Mutating a minibinder against a fungal lipase-type protein

W295 is a tryptophan set between two methionines in a loop of the target, a lipase-type domain-containing protein from Pleosporomycetidae.

Target sequence: MVQVTYLLTSILLAGNALAFPLEDEIIDIDHASEMAKKKSKPISKPLDQKLFDRLVFMEQYASAAYCKSQQSTPGNLVTCKSKTCDLVTAANATTAIEYERKDLSTDVTGFVALDPTNKLIVVSFRGTNTIANWITNLSFDQVATHLCPKCTAHRGFWQSWLDSRTAILTAVYAIQKQNPKYQIVTMGHSLGGAIAQLAAADLRFTYKLKVEAYSYGSPRIAGHELSEFITKQGDNYRVTHYNDIVPDVPKIGMGYEHVSPEYHIEEATGVPVLPKHINIFEGTRSLEGNARHMWMTVNAHMWYFNWISACTGMVKM

Starting binder, 64 residues: MELPTDVSEETLKEIKKKLKEAKEIAKETGFKVQLIRSNSNGMFMIRVFNPESDEDDIIYFILI

Here is the predicted structure of the unmutated complex.
């Protein structure tokens, strides 16, 4: 009732987003989101500061995958013309490989980096720059994976990982040989976040590597069994923002679920994010965070602590 | 705007409900409303958009 109008005024500002706020004893659950809230009520405490800072930092690696400085000649400092990865640059991160797989059935772009300051082996995947068209053309086909019985993943996301796997593994092992105590992390925004989660799952299970996965605005990536499998592996940090459309697809009714937990940013696009704005929701089928919003936008997808894809020229997205 | 004729009554009811909500938003903003059916996945979306802008003007999508 009252919630229907929550963002009408804010959407028209700057011409990028009009949002209406949006509700209680209202019972559809989206009306009924009130009742679901009772069961899945988020923790009211601010997110732990160290975890918050880590989410911010890893987002900058996801942003760096959009920048042309990471899309040609490896061995250089990670930089972002958009100023969206200054913390990563300050960490003296350098790329070991930069991959672009346009000659295959999938377009997979990203890099593997060495971060000597934080002792990280970084695997970053680029997202897409045409969100609305990408969603409209997204296939919902699932394929079997070797990760567990009945474990199925989105065909395109899984194939994107497989197409890049050998090059990434080669670089990861080469860095690890010289730096055996470095923590492996995967990350990505949008499509890149989907691939990063599947990469982490395979690296953990098949190659016995300790891996943390960070995703920002990821779609649902898998069926129930694989989503639960990845959730049980742990070290998954799936970040969502307000009414971002991408985490809402494919729908649960199409046989898709999320990796749990969700780290949900409940603050408007363009507003600086604080630890108190991030709520944690558990469950591979939860509708309490991003999914509870009545309306979705592409504009919310573009803001994750900063304008995450700004290097591609999509700053006003 | 033509409604689909090849979906369940329950689906059609949800589309009509969401179209009504979208049209109310469109009146407040002066934006247009478009019902999209994906050929790739069968998904329905309702787009509220500024017809005088390209895809950079981000508008509400309603997912069904």
């Amino acid at each position: 009732m009252v919630q229907v109008t929550y963002l009408l005024t804010s959407i028209l500002l700057a011409g990028n987003a009009l949002a209406f706020p949006l509700e209680d004893e209202i019972i559809d659950i989206d009306h009924a989101s009130e009742m679901a809230k009772k069961k899945s009520k988020p923790i009211s405490k601010p997110l732990d500061q160290k975890l918050f800072d880590r989410l911010v930092f890893m987002e900058q690696y996801a942003s760096a995958a959009y920048c042309k400085s990471q899309q040609s000649t490896p061995g250089n400092l990670v930089t972002c013309k958009s100023k969206t990865c200054d913390l990563v640059t300050a960490a003296n991160a350098t790329t070991a490989i930069e991959y672009e797989r346009k000659d295959l059935s999938t377009d997979v772009t990203g890099f593997v980096a060495l971060d000597p300051t934080n002792k990280l082996i970084v695997v970053s995947f680029r997202g897409t720059n045409t969100i609305a068209n990408w969603i409209t053309n997204l296939s919902f086909d699932q394929v079997a994976t070797h990760l567990c019985p009945k474990c199925t993943a989105h065909r395109g996301f899984w194939q994107s990982w497989l197409d890049s796997r050998t090059a990434i593994l080669t670089a990861v092992y080469a860095i690890q040989k010289q730096n055996p105590k470095y923590q492996i992390v995967t990350m990505g925004h949008s499509l890149g976040g989907a691939i990063a989660q599947l990469a982490a799952a395979d690296l953990r299970f098949t190659y016995k590597l300790k891996v943390e996965a960070y995703s920002y605005g990821s779609p649902r990536i898998a069926g129930h069994e694989l989503s639960e499998f990845i959730t049980k592996q742990g070290d998954n940090y799936r970040v969502t923002h307000y009414n971002d459309i991408v985490p809402d697809v494919p729908k649960i009714g199409m046989g898709y679920e999320h990796v749990s937990p969700e780290y949900h940013i409940e603050e408007a696009t363009g507003v600086p994010v604080l630890p108190k704005h991030i709520n944690i929701f558990e469950g591979t089928r939860s509708l309490e965070g991003n999914a509870r919003h009545m309306w979705m936008t592409v504009n919310a997808h573009m803001w994750y602590f900063n304008w995450i894809s700004a290097c591609t020229g999509m700053v006003k997205m | 705007m033509e409604l689909p004729t090849d979906v369940s009554e329950e689906t059609l009811k949800e589309i009509k409900k969401k179209l009504k909500e979208a049209k109310e938003i469109a009146k407040e903003t002066g934006f247009k409303v478009q019902l999209i059916r994906s050929n790739s996945n069968g998904m329905f979306m309702i787009r509220v958009f500024n017809p005088e802008s390209d895809e950079d003007d981000i508008i509400y999508f309603i997912l069904i």

All structures and effects described here were computed, with outcomes judged at the modelled interface, and none was measured. At each step a script mutated the template, meaning the best design so far. Mutations always refer to the binder, and the residues they contact belong to the target.

Step 1 made E21A in the helix, S40K and I64D in loops, and Y60L in the third strand. The starting binder could not be placed reliably, so the old residues had no assignable contacts. Predicted binding was improved, and the variant became the template. A21 and L60 both lay against target W295, K40 rested on N137, and D64 made no consistent contact. Replacing charged and hydroxyl-bearing side chains with nonpolar ones probably suited the indole ring, though no mutation was isolated.

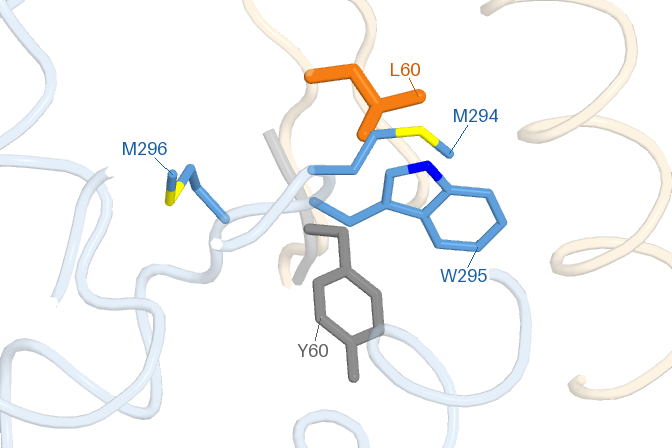
Y60L near target M294, W295 and M296, with the old binder overlaid on the new pose, the old side chain gray, the new one orange and target residues blue. Only one of the repeated predictions is pictured each time, with dashes for its possible hydrogen bonds; the text counts only contacts that most of the models share.

Step 2 tried I25L, I36V, E55P and D57E. I25 had touched target W295, I36 had grazed T136, E55 had hydrogen-bonded to the K316 backbone, and D57 had paired backbone to backbone with V298. The variant was less likely to bind, by the model, and was dropped. Its position became uncertain. Proline could have removed the bond at 55 and distorted the approach to the third strand.

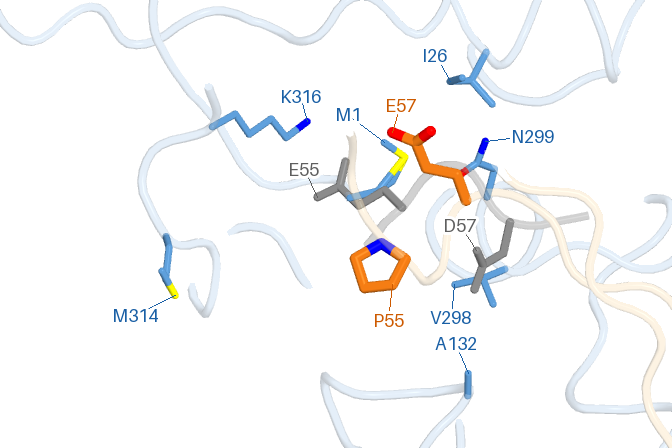
D57E and E55P with target V298, N299 and K316.

Step 3 combined K40V, I58V and F61L. K40 had contacted target N137, I58 had met W295 and T297, and F61 had lain among I135, I245, V249 and K251. Predicted binding was essentially unchanged, so the template stayed. In a shifted pose, V40 added S139, V58 only brushed T297, and L61 moved to W295. Gains and losses may have cancelled.

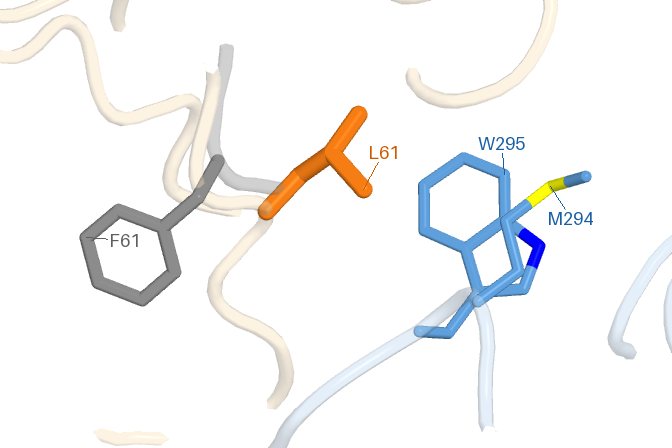
F61L near target M294 and W295, with the old binder overlaid on the new pose.

Step 4 introduced I25L, F31W and L60I. I25 and L60 had both touched target W295, while F31, in a loop, had no regular partner. This design was predicted to bind better and became the template. The pose shifted, bringing L25 to target L12 and F20, W31 to target L12, and I60 to M294 as well as W295. Binder E28 and T29 reached target L8 and L12, and E55 formed a backbone bond with N299, although A21 loosened from W295. Wider nonpolar burial and extended backbone pairing plausibly contributed.

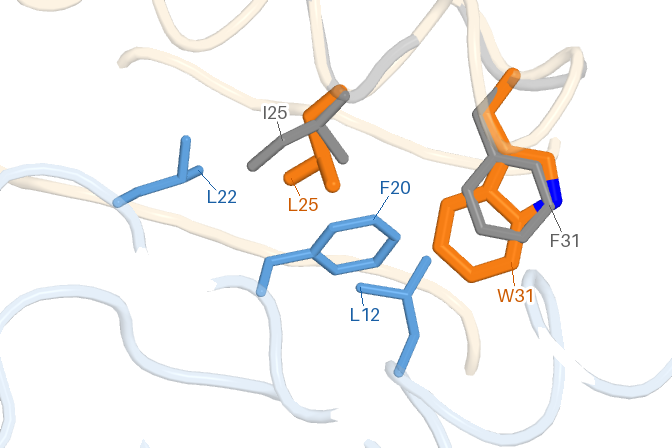
I25L and F31W with target L12, F20 and L22, with the old binder overlaid on the new pose.

Step 5 made K18P, A21P, K40R and R47Q. Binder K18 and A21 had lightly touched target W295 and nearby residues, K40 had rested on N137, and R47 had skimmed A132. The calculation strongly disfavored the set, which was discarded. No dependable placement remained. Prolines cannot donate the backbone hydrogen bonds a helix needs, making them the likeliest cause.

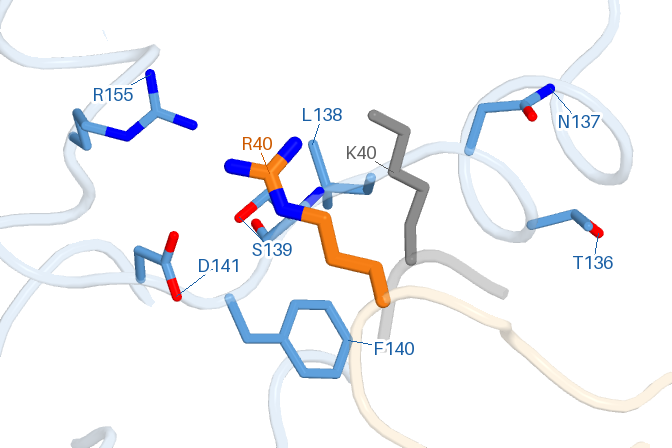
K40R near target T136, N137 and S139, with the variant overlaid on the earlier pose.

Step 6 paired I58V with L63I, at positions that had contacted target W295 and M254 respectively. The pair was predicted to be neutral and was not kept. V58 retained W295, and I63 added K251 and G253, but binder E28 and T29 lost target L8 and L12. Both positions seemed to tolerate a similar aliphatic side chain.

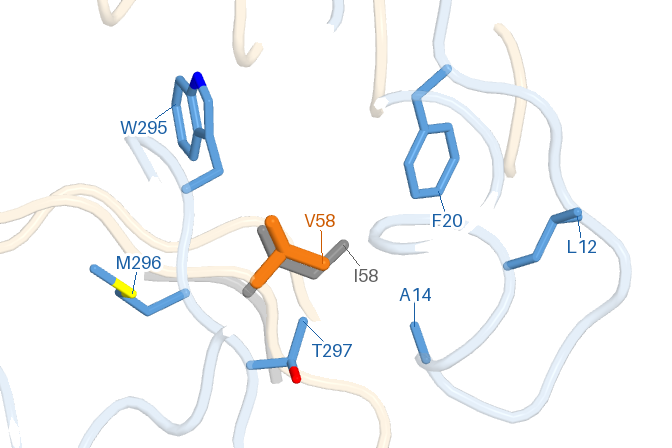
I58V with target W295, M296 and T297.

Step 7 tested F61L and I62L in the third strand. F61 had sat among target I135, I245, V249 and K251, and I62 had no lasting contact. Predicted binding was sharply reduced, and the template was retained. The binder shifted, L61 traded I135 for D248, and L62 still found no partner. Binder L63 left M254, while E28 and T29 left target L8 and L12. Leucine favors strands less than isoleucine does, so the change at 62 may have acted through the binder's fold.

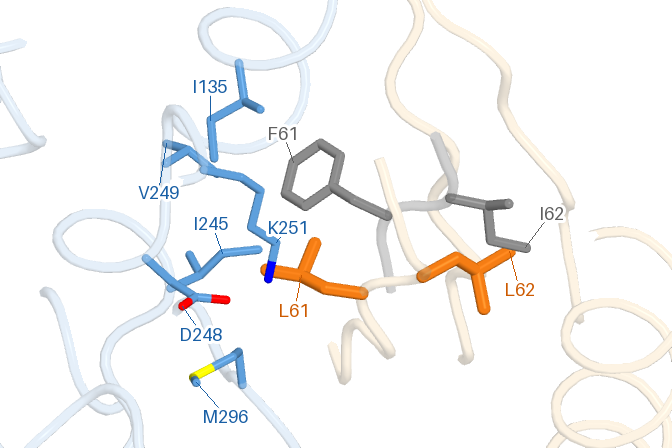
F61L and I62L with target I135, I245, D248, V249 and K251.

Step 8 joined K40V and L63I, whose original side chains had touched target N137 and M254 respectively. The variant was predicted to bind worse and was set aside. The pose moved, and although V40 added S139, I63 came away from the target, as did binder E28 and T29. Since L63I had been tolerated in step 6, valine beside the polar target loop was a suspect, though it had been part of a neutral set in step 3.

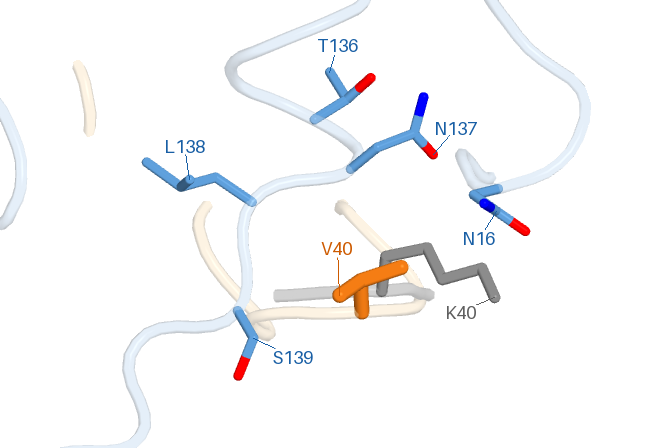
K40V near target N137 and S139, with the old binder overlaid on the new pose.

Step 9 made D54T and F61L. D54, in a loop, had touched target M314, and F61 still occupied the patch around I245. The calculation favored this pair, and it became the template. T54 kept M314, and L61 held I245 and V249. Binder I36 and M45 gained T136 and A132, while E28 and T29 lost target L8 and L12. Removing a charge beside methionine may have helped, or the smaller leucine may have let the sheet settle closer. The result also cast suspicion on I62L in step 7.

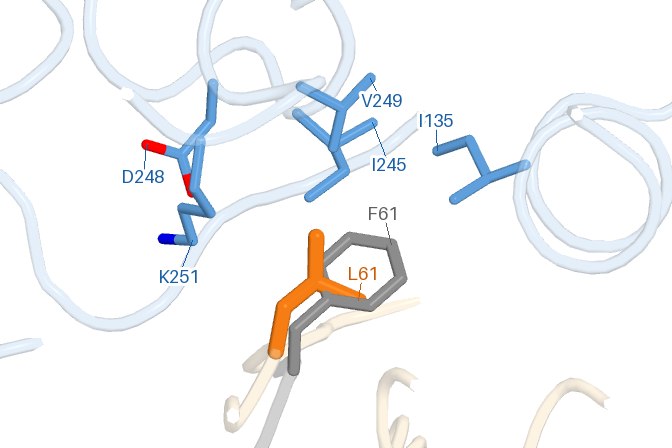
F61L with target I135, I245, V249 and K251.

Step 10 brought together A21V and I58V. A21 had only grazed target I27 and W295, whereas I58 had lain against W295. The design was more likely to bind, by the model, and replaced the template. After a shift in pose, V21 pressed against target E25 and W295, and V58 kept W295. I58V had appeared in two neutral sets, which suggested, without proving, that the larger side chain at 21 filled useful space beside the indole.

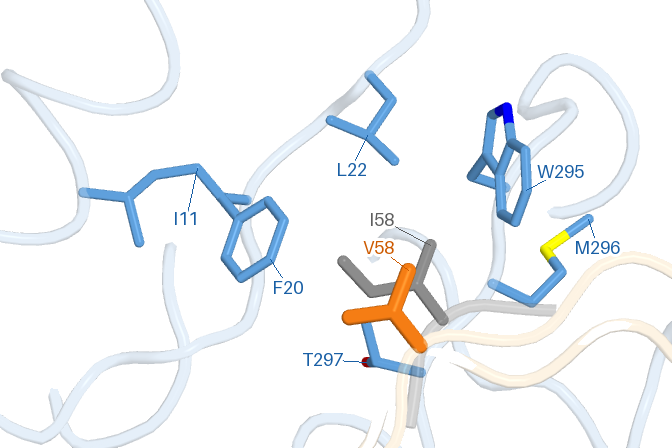
I58V with target F20, W295, M296 and T297.

Step 11 tried K18F, L25Q, I59K and L63Y. Binder K18 had contacted target W295, L25 had met target L8, and L63 had touched M254. I59 had rested on I245 while its backbone bonded to M296. The set was predicted to be highly deleterious and was rejected. The model no longer settled on a pose. A charge at 59 and a polar amide at 25 probably suited their nonpolar partners poorly, though the new aromatics could also have interfered.

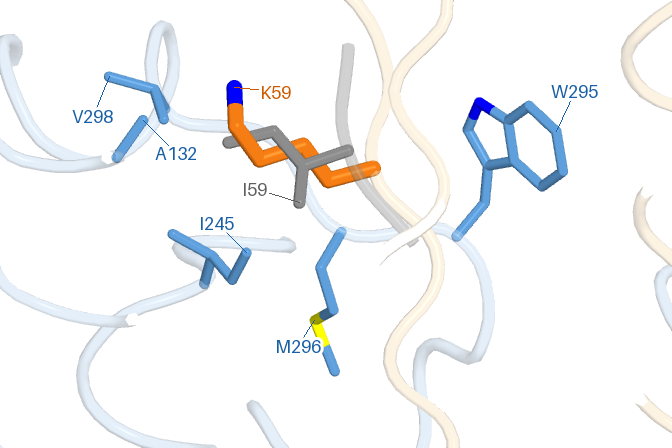
I59K with target I245, M296 and V298.

Step 12 combined K40V with I46V and F49Y in the second strand. K40 had touched target N137, I46 had reached W295, and F49 had no consistent partner. Predicted binding fell steeply, leaving the template in place. In the shifted complex V40 met target N16, N137 and S139, and Y49 brushed target S10, but V46 lost W295 and binder M45 lost A132. Valine at 46 may have been too short to reach the tryptophan.

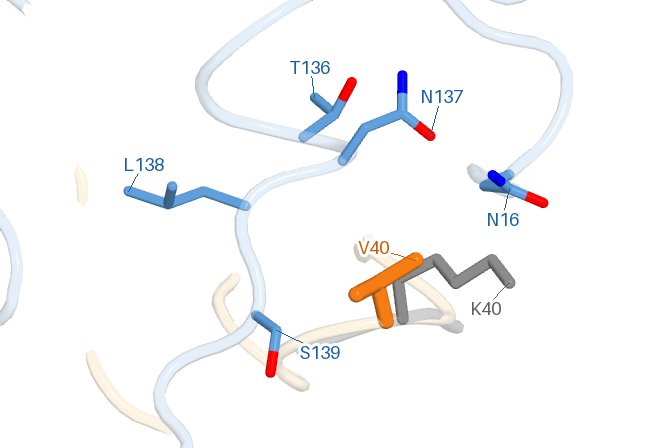
K40V near target N16, N137 and S139, with the old binder overlaid on the new pose.

Step 13 made N39E and L63I in loops. N39 had no stable contact, and L63 had lain against target M254. The calculation showed no clear preference, and the template stood. The pose shifted, E39 remained unengaged, and I63 touched K251, G253 and M254. As in step 6, the added contacts brought no apparent benefit.

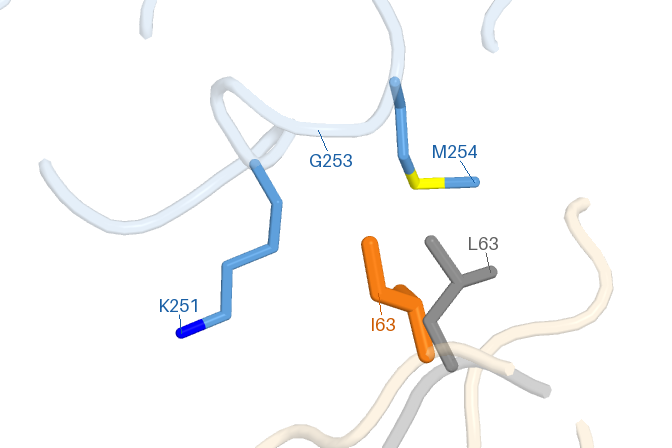
L63I with target K251, G253 and M254.

Step 14 paired K13A in the helix with I62L. Neither original residue had consistently touched the target. This variant was predicted to bind much worse and was dropped. It adopted a different pose, with A13 still unengaged and L62 against target I245 and D248. Placing leucine beside a carboxylate hardly explained so large a loss. Both designs carrying I62L fared badly, suggesting that isoleucine supported the strand's shape, although the mutation was never tested alone.

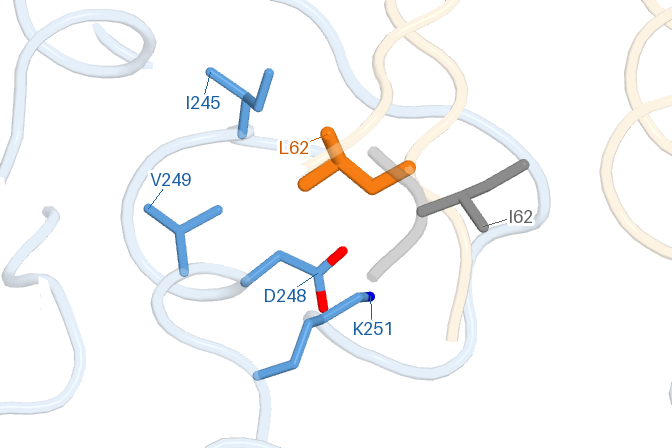
I62L near target I245 and D248, with the old binder overlaid on the new pose.

The best design was the template from step 10, carrying E21V, I25L, F31W, S40K, D54T, I58V, Y60I, F61L and I64D. It was predicted to bind far better than the start, with a confidently modelled interface.

Final binder: MELPTDVSEETLKEIKKKLKVAKELAKETGWKVQLIRSNKNGMFMIRVFNPESTEDDVIILILD

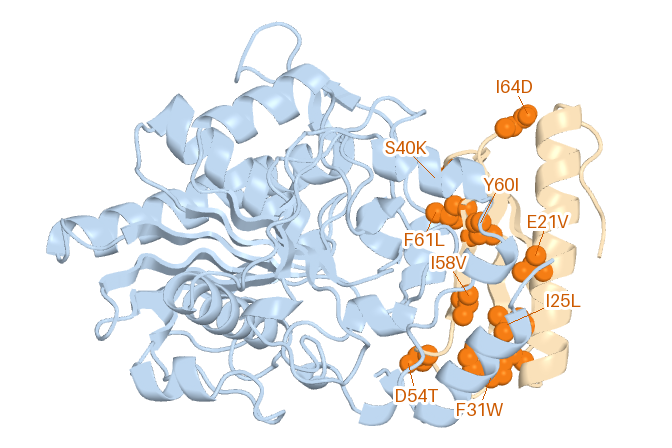
The final complex, with the target pale blue, the binder pale orange and side chains that differ from the start as orange spheres.

The predictions favored a binder that surrounded target W295 with aliphatic side chains, here V21, I46, V58 and I60, joined by K18. They also favored a strand and adjoining loop whose backbone paired with the target, through binder I59 to M296, D57 to V298 and E55 to N299. Nonpolar residues suited the neighboring patches, with binder I59 and L61 at target I245, M43 and L63 at M254, M45 at A132 and I135, and L25 at target L8. Along target residues 135 to 138, polar binder S38 and N41 supplied hydrogen bonds to the backbone, and K40 lay against N137.

The calculations disfavored sets that put proline in the helix or at 55, made 25 or 59 polar, shortened 46, or replaced isoleucine at 62, and valine at 40 never appeared in an improved design. Because mutations always came in groups, each of these cautions remains an inference.